Scientist: The target is a glyoxalase/fosfomycin resistance/dioxygenase domain-containing protein from the Terrabacteria group.

Target sequence: MAFRFEAAFVTISAFNLEEITQFYRQFFQQEPIGAKPHSYVEFYVANLCLGIFRPHESSKEEFARVGKNPMSICLEVSDLDEAIARITALGYAPPGGVIHTPHGREVYAYDPEQNRLILHQSWS

Starting nanobody, numbered sequentially: QVQLVESGGGLVQAGGSLRLSCVVSGSITDDNVMGWYRQAPGKQRELVAAIAMAGNTFYVDSVKGRFTISKDNAKKTVYLQMNSLKPEDTADYFCNLLNVNDPSGSVWGQGTQVTVSS

Predicted starting complex, target first:
């Protein structure tokens, strides 16, 4: 039988799993799902499954942050200004300003591990 | 019940300064963020600046370096110091209180008009 893909989801690494879990719990307004204590948590937001894992110390170099990160988690929000206010209150204010795009407005925000979140609001 | 009362708007010449104040009556928690929004004629209300209770701030690019948001926790007051004002800053300015853990919406003030003449 040919193999098939059984599931797909995105993972990010975090050496401080507790801090990043608290950030996403508050930002997504949901408790993590499928958590393995101290090693792995999941969040389901809209149609995205986001997994977050703590790397083993022997893999530290593999997951070390290197300069520019080409990947982003893109989150379409109903109210960009409210999303900015929320992430600012969590202590992670976007360092740049609002960018106007052909499809709407967006901002680059960063989670506690410096993963880029693109918060985008479409023209209504 | 939380209420917000803005003051400090008015007419000012380009290049001038104004300081807006927003006094909060009622309870404020560490989960609150205060913001200043503005609405120019014919435009949608937009965020200008925000400040978390921990002191973290955000500014839109058009006001960075000219406007400063600050708070006085003892007075339950948030301020917007507006310097180097431009005619395009003309708008109704609104104070907003949001609780990040309560999605039932935000509390708004009545607004205060700022008019910058050229």
């Amino acid at each position: 039988m040919a193999f098939r893909f059984e599931a797909a989801f995105v993972t990010i690494s975090a050496f401080n799993l507790e801090e990043i879990t608290q950030f996403y719990r508050q930002f997504f307004q949901q408790e993590p799902i499928g958590a393995k204590p101290h090693s792995y948590v999941e969040f389901y937001v809209a149609n995205l499954c986001l997994g977050i894992f703590r790397p083993h110390e022997s893999s530290k170099e593999e997951f070390a942050r290197v300069g520019k990160n080409p990947m982003s988690i893109c989150l379409e929000v109903s109210d960009l200004d409210e999303a900015i206010a929320r992430i600012t209150a969590l202590g992670y204010a976007p360092p740049g300003g609002v960018i106007h795009t052909p499809h709407g407005r967006e901002v680059y925000a960063y989670d506690p591990e410096q993963n880029r979140l693109i918060l985008h609001q479409s023209w209504s | 019940q939380v209420q917000l009362v803005e003051s400090g708007g008015g007419l000012v010449q380009a290049g001038g300064s104004l300081r807006l104040s927003c006094v909060v009556s009622g309870s404020i928690t560490d989960d609150n963020v205060m913001g200043w929004y503005r609405q120019a004629p014919g435009k949608q209300r937009e965020l200008v600046a925000a400040i978390a209770m921990a002191g973290n701030t955000f500014y839109v690019d058009s006001v960075k370096g000219r406007f400063t948001i600050s708070k006085d926790n003892a007075k339950k007051t948030v301020y917007l110091q507006m310097n180097s004002l431009k005619p395009e800053d003309t708008a109704d300015y609104f104070c907003n209180l949001l609780n990040v853990n309560d999605p039932s919406g935000s509390v708004w003030g009545q607004g205060t008009q700022v008019t910058v003449s050229s």

Colleague: Every structure and binding effect here is computed rather than measured.

Scientist: What does p.Ala54Gln do in the binder's CDR2?

Colleague: It is predicted to be helpful, and becomes the reference. Ala54 has no steady contact, and Gln54 only grazes target Ala89. The benefit may be indirect: binder Asn56 gains a hydrogen bond to the target's Gly91 backbone, while binder Leu98 settles against target Ala85 and Arg86.

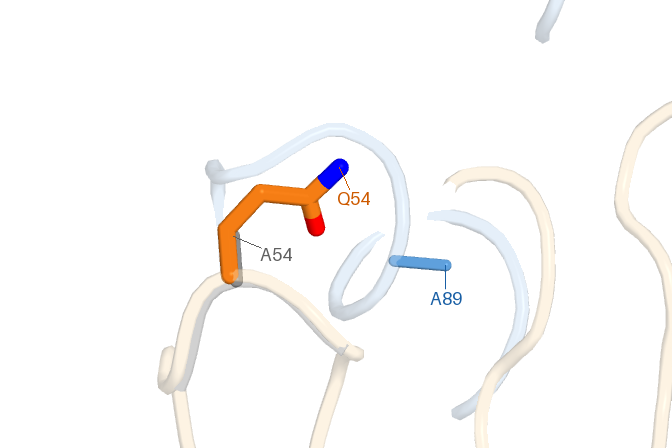
The p.Ala54Gln mutation beside target Ala89, with the old side chain gray, the new one orange and target residues blue. Only one of the repeated predictions is pictured each time, with dashes for its possible hydrogen bonds; the text follows the consensus of the predictions, so the two can differ.

Scientist: And p.Val100Met/p.Asn101Leu, in CDR3?

Colleague: That pair is expected to hurt badly. In the reference, binder Val100 hydrogen-bonds through its backbone to target Gln29 and Arg86 and nestles against Arg86, Ala89 and Leu90, while binder Asn101 brushes target Gln26 and Gln29. The mutant cannot be placed reliably, so contacts cannot apportion blame.

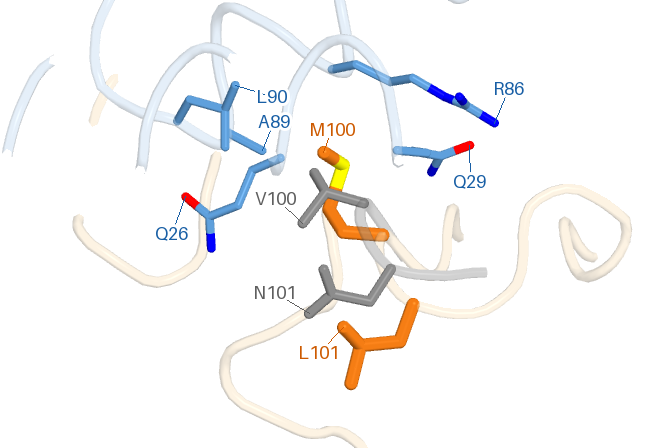
The p.Val100Met/p.Asn101Leu pair with target Gln26, Gln29, Arg86, Ala89 and Leu90.

Scientist: What about p.Pro103Ser in the same loop?

Colleague: This step is expected to help, and is carried forward. Both residues rest against target Gln29, and binder Leu98 loses contact with target Ala85, so contacts don't explain the gain. Removing proline's ring may let the loop relax.

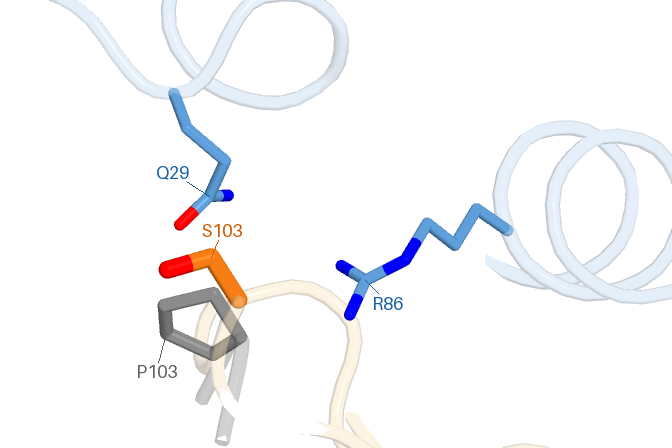
The p.Pro103Ser mutation near target Gln29 and Arg86.

Scientist: How does p.Ala52Ile fare in CDR2?

Colleague: It is predicted to be very harmful. Binder Ala52 lies against target Thr88, whereas isoleucine leaves no dependable model of the complex. There is probably too little room for a branched side chain.

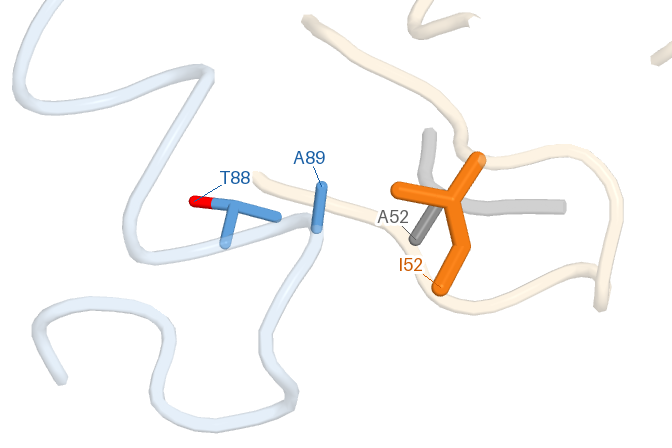
The p.Ala52Ile mutation facing target Thr88 and Ala89.

Scientist: Back in CDR3, what of p.Ser103Arg?

Colleague: It is predicted to be harmless but no advance, so serine stays. Arginine keeps the contact with target Gln29 and adds a hydrogen bond to the target's Phe28 backbone. The cost of immobilizing a long side chain may offset that bond.

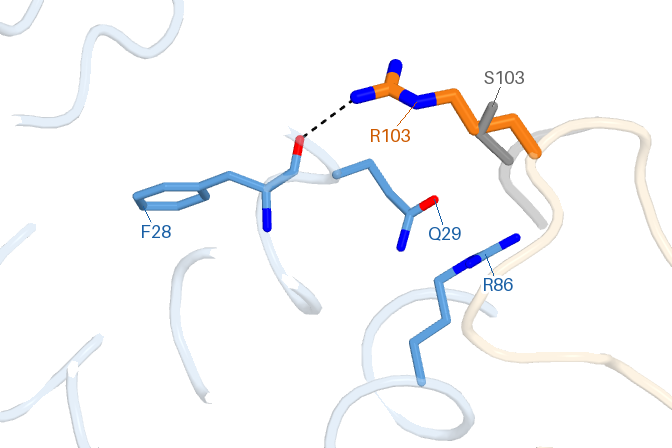
The p.Ser103Arg mutation with target Phe28, Gln29 and Arg86.

Scientist: What happens with p.Thr57Ile/p.Asp102Leu, spanning CDR2 and CDR3?

Colleague: Together they are predicted to be helpful, giving a new reference. Their own contacts are unchanged: position 57 skims target Thr88 and Ala93, and the backbone at 102 bonds to target Arg86. Binder Asn56, however, gains hydrogen bonds to the target backbone at Tyr92 and Ala93. CDR2 may sit better, though neither mutation can be credited alone.

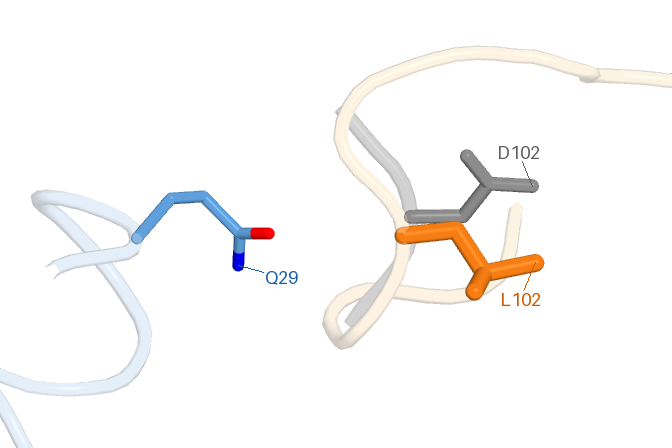
The p.Asp102Leu mutation beside target Gln29.

Scientist: And p.Asp31Pro/p.Asn56Asp, in CDR1 and CDR2?

Colleague: They are expected neither to help nor to hurt, so the reference stands. Position 31 stays at the fringe, near target Gln26 and Ala89. Asp56, shaped much like asparagine, keeps the bonds to target Tyr92 and Ala93 but stops resting on Thr88. Gains and losses elsewhere may cancel.

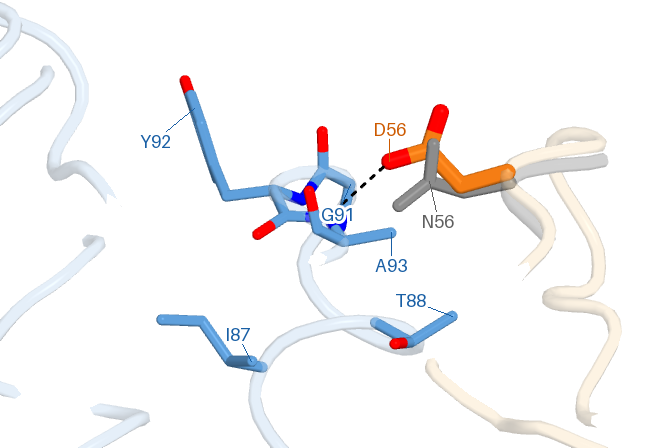
The p.Asn56Asp mutation among target Ile87, Thr88, Gly91, Tyr92 and Ala93.

Scientist: What does p.Ile57Val/p.Phe58His do to CDR2?

Colleague: It is expected to hurt greatly. Val57 remains peripheral. His58 keeps phenylalanine's contacts with target Ile84 and Pro94 and even bonds to the Pro94 backbone. Yet binder Asn56 loses both its bonds to the target backbone, and binder Ala52 leaves target Thr88. A polar ring may suit this hydrophobic patch poorly, although valine could also contribute.

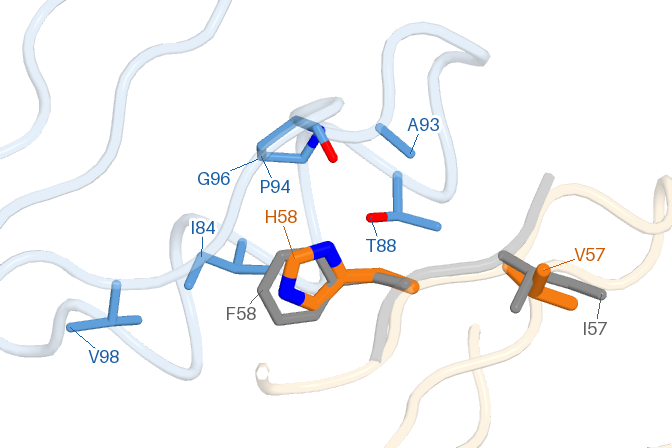
The p.Ile57Val/p.Phe58His pair with target Ile84, Thr88, Ala93 and Pro94.

Scientist: How about p.Leu98Val/p.Ser103Pro in CDR3?

Colleague: That step is predicted to be strongly harmful. Binder Leu98 spans target Glu82 and Arg86, but the shorter valine reaches only Arg86. Proline forfeits the backbone bond that Ser103 now makes to target Gln29. Either loss could matter, despite a new backbone bond from binder Asn99 to target Arg86.

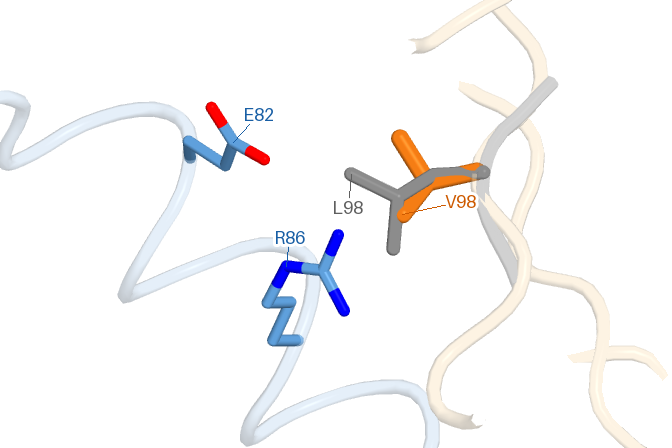
The p.Leu98Val mutation beside target Glu82 and Arg86.

Scientist: And p.Val100Tyr?

Colleague: Tyrosine is expected to hurt severely. It retains target Gln29, Ala89 and Leu90 as partners, but loses both the hydrogen bond and the packing with Arg86. Binder Ala52 also parts from target Thr88, suggesting that the bulky ring shifts the fit.

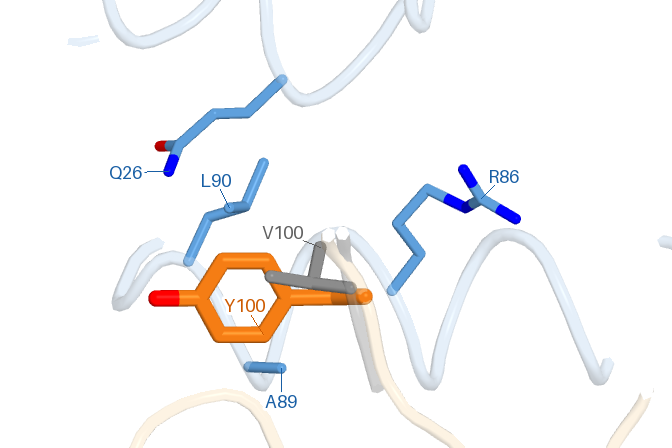
The p.Val100Tyr mutation with target Gln26, Arg86, Ala89 and Leu90.

Scientist: What about p.Val100Met alone?

Colleague: It is predicted to be harmful, though less so than tyrosine. Methionine preserves valine's contacts and also reaches target Gln26, which loses its hydrogen bond with binder Asn101. The extra length may crowd out that polar interaction.

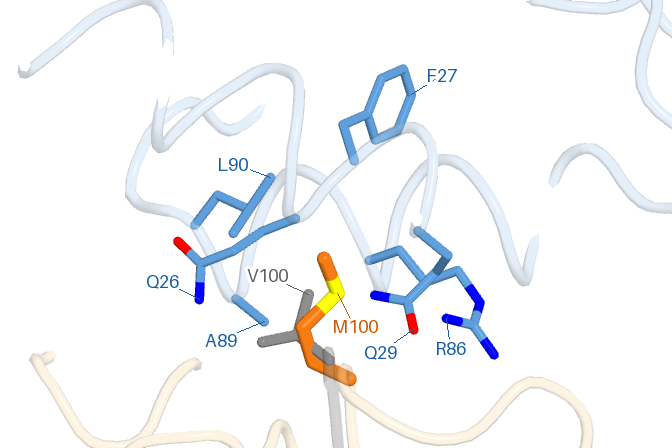
The p.Val100Met mutation among target Gln26, Phe27, Gln29, Arg86, Ala89 and Leu90.

Scientist: Staying in CDR3, what comes of p.Leu98Ala/p.Asn101His?

Colleague: The pair is expected to hurt a great deal. Ala98 appears too short to reach target Glu82 or Arg86, and His101 trades the bond to target Gln26 for a glancing contact with Gln29. Target Arg86 also loses its packing with binder Val100 and its bond with binder Leu102.

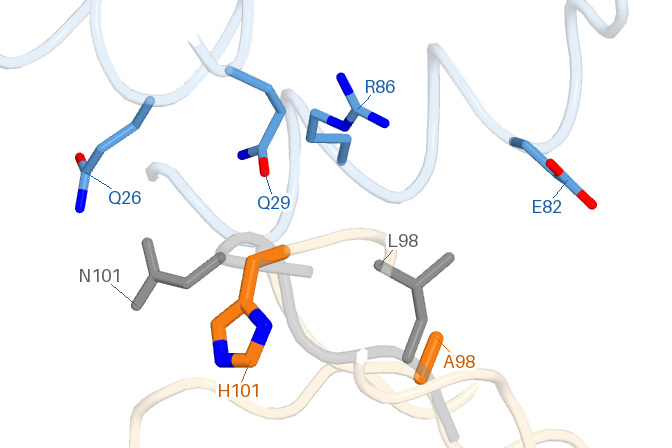
The p.Leu98Ala/p.Asn101His pair with target Gln26, Gln29, Glu82 and Arg86.

Scientist: And p.Ile57Tyr/p.Val100Trp?

Colleague: Together they are predicted to be very harmful. Tyr57 hardly meets the target, while Trp100 keeps valine's contacts and adds target Gln26. New framework contacts appear, but binder Val33, Ala52 and Asn56 lose their packing against target Ala89, Thr88 and Gly91, respectively. The added bulk may tilt the nanobody.

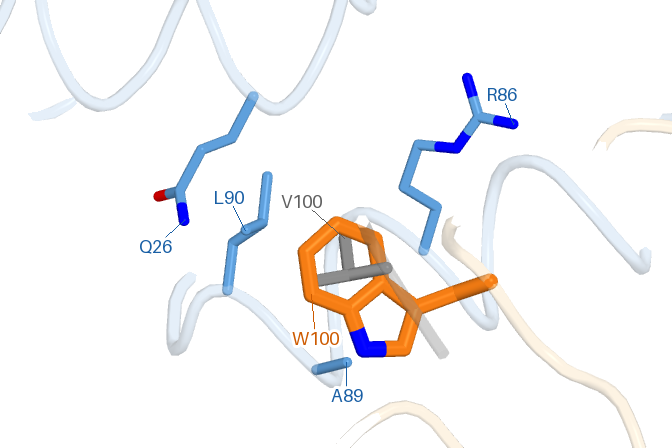
The p.Val100Trp mutation near target Gln26, Arg86, Ala89 and Leu90.

Scientist: What does p.Ile57Leu do?

Colleague: It is expected to hurt. Both isomers merely brush target Thr88 and Ala93, yet binder Asn56 loses its bonds to target Tyr92 and Ala93, and binder Ala52 slips off target Thr88. Isoleucine's particular shape may help position its CDR2 neighbours.

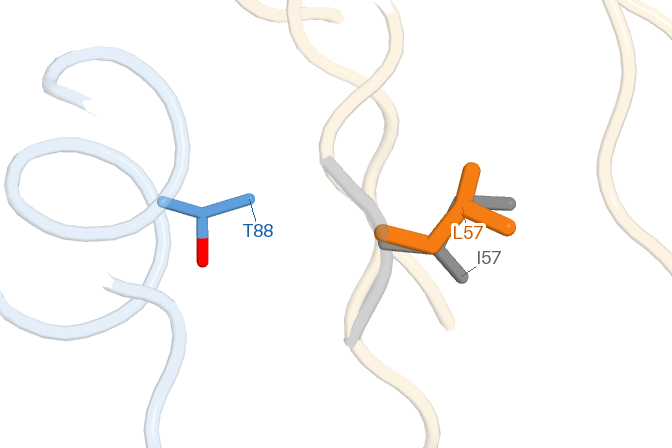
The p.Ile57Leu mutation beside target Thr88.

Scientist: How does p.Asn56Ser/p.Asn101His fare?

Colleague: It is predicted to be highly harmful. Ser56 bonds to the target backbone at Thr88 and Ala93, rather than Tyr92 and Ala93, and no longer packs against Ala93. His101 touches target Gln26 without asparagine's hydrogen bond. Precise polar geometry seems important, but the two effects cannot be separated.

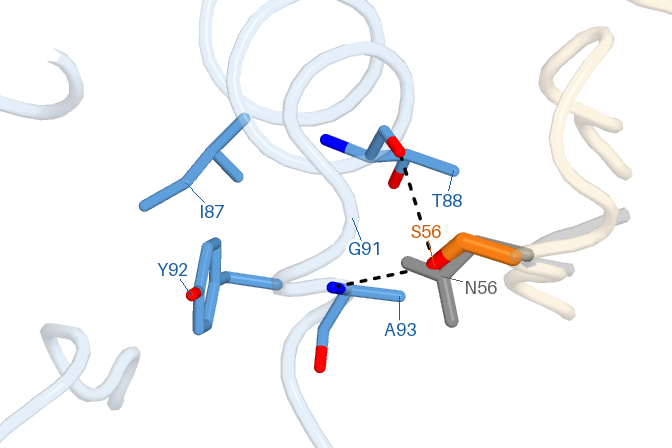
The p.Asn56Ser mutation among target Ile87, Thr88, Gly91, Tyr92 and Ala93.

Scientist: Which design comes out best overall?

Colleague: The one carrying p.Ala54Gln/p.Thr57Ile/p.Asp102Leu/p.Pro103Ser. It is predicted to be far better than the start, with a confidently modelled interface.

Its sequence: QVQLVESGGGLVQAGGSLRLSCVVSGSITDDNVMGWYRQAPGKQRELVAAIAMQGNIFYVDSVKGRFTISKDNAKKTVYLQMNSLKPEDTADYFCNLLNVNLSSGSVWGQGTQVTVSS

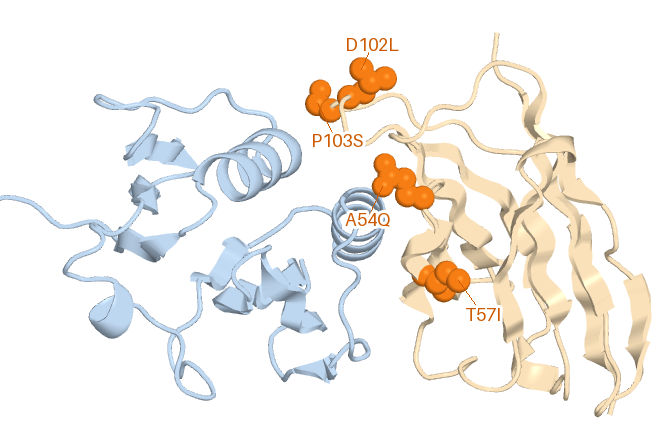
The whole final complex, with the target pale blue, the binder pale orange and side chains that differ from the start as orange spheres.

Scientist: So what does this target want from a binder?

Colleague: The predictions favor a close hydrophobic fit along the target helix from Asp81 to Leu90. On the binder, alongside Val33 and Leu47, that means tiny Ala52 and compact Val100, and probably a nonpolar ring at 58 and leucine's reach at 98.

Around that core, they favor hydrogen bonds from an asparagine-shaped side chain at binder position 56 to the target's Tyr92 and Ala93 backbone, from binder Asn101 to target Gln26, and from the CDR3 backbone to target Gln29 and Arg86. Binder Gln54, Ser103 and the Ile57/Leu102 pair seem to help indirectly.

They argue against enlarging binder positions 52 or 100, replacing Ile57 with leucine, or restoring proline at 103. An added contact is not expected to help if it unsettles those already in place.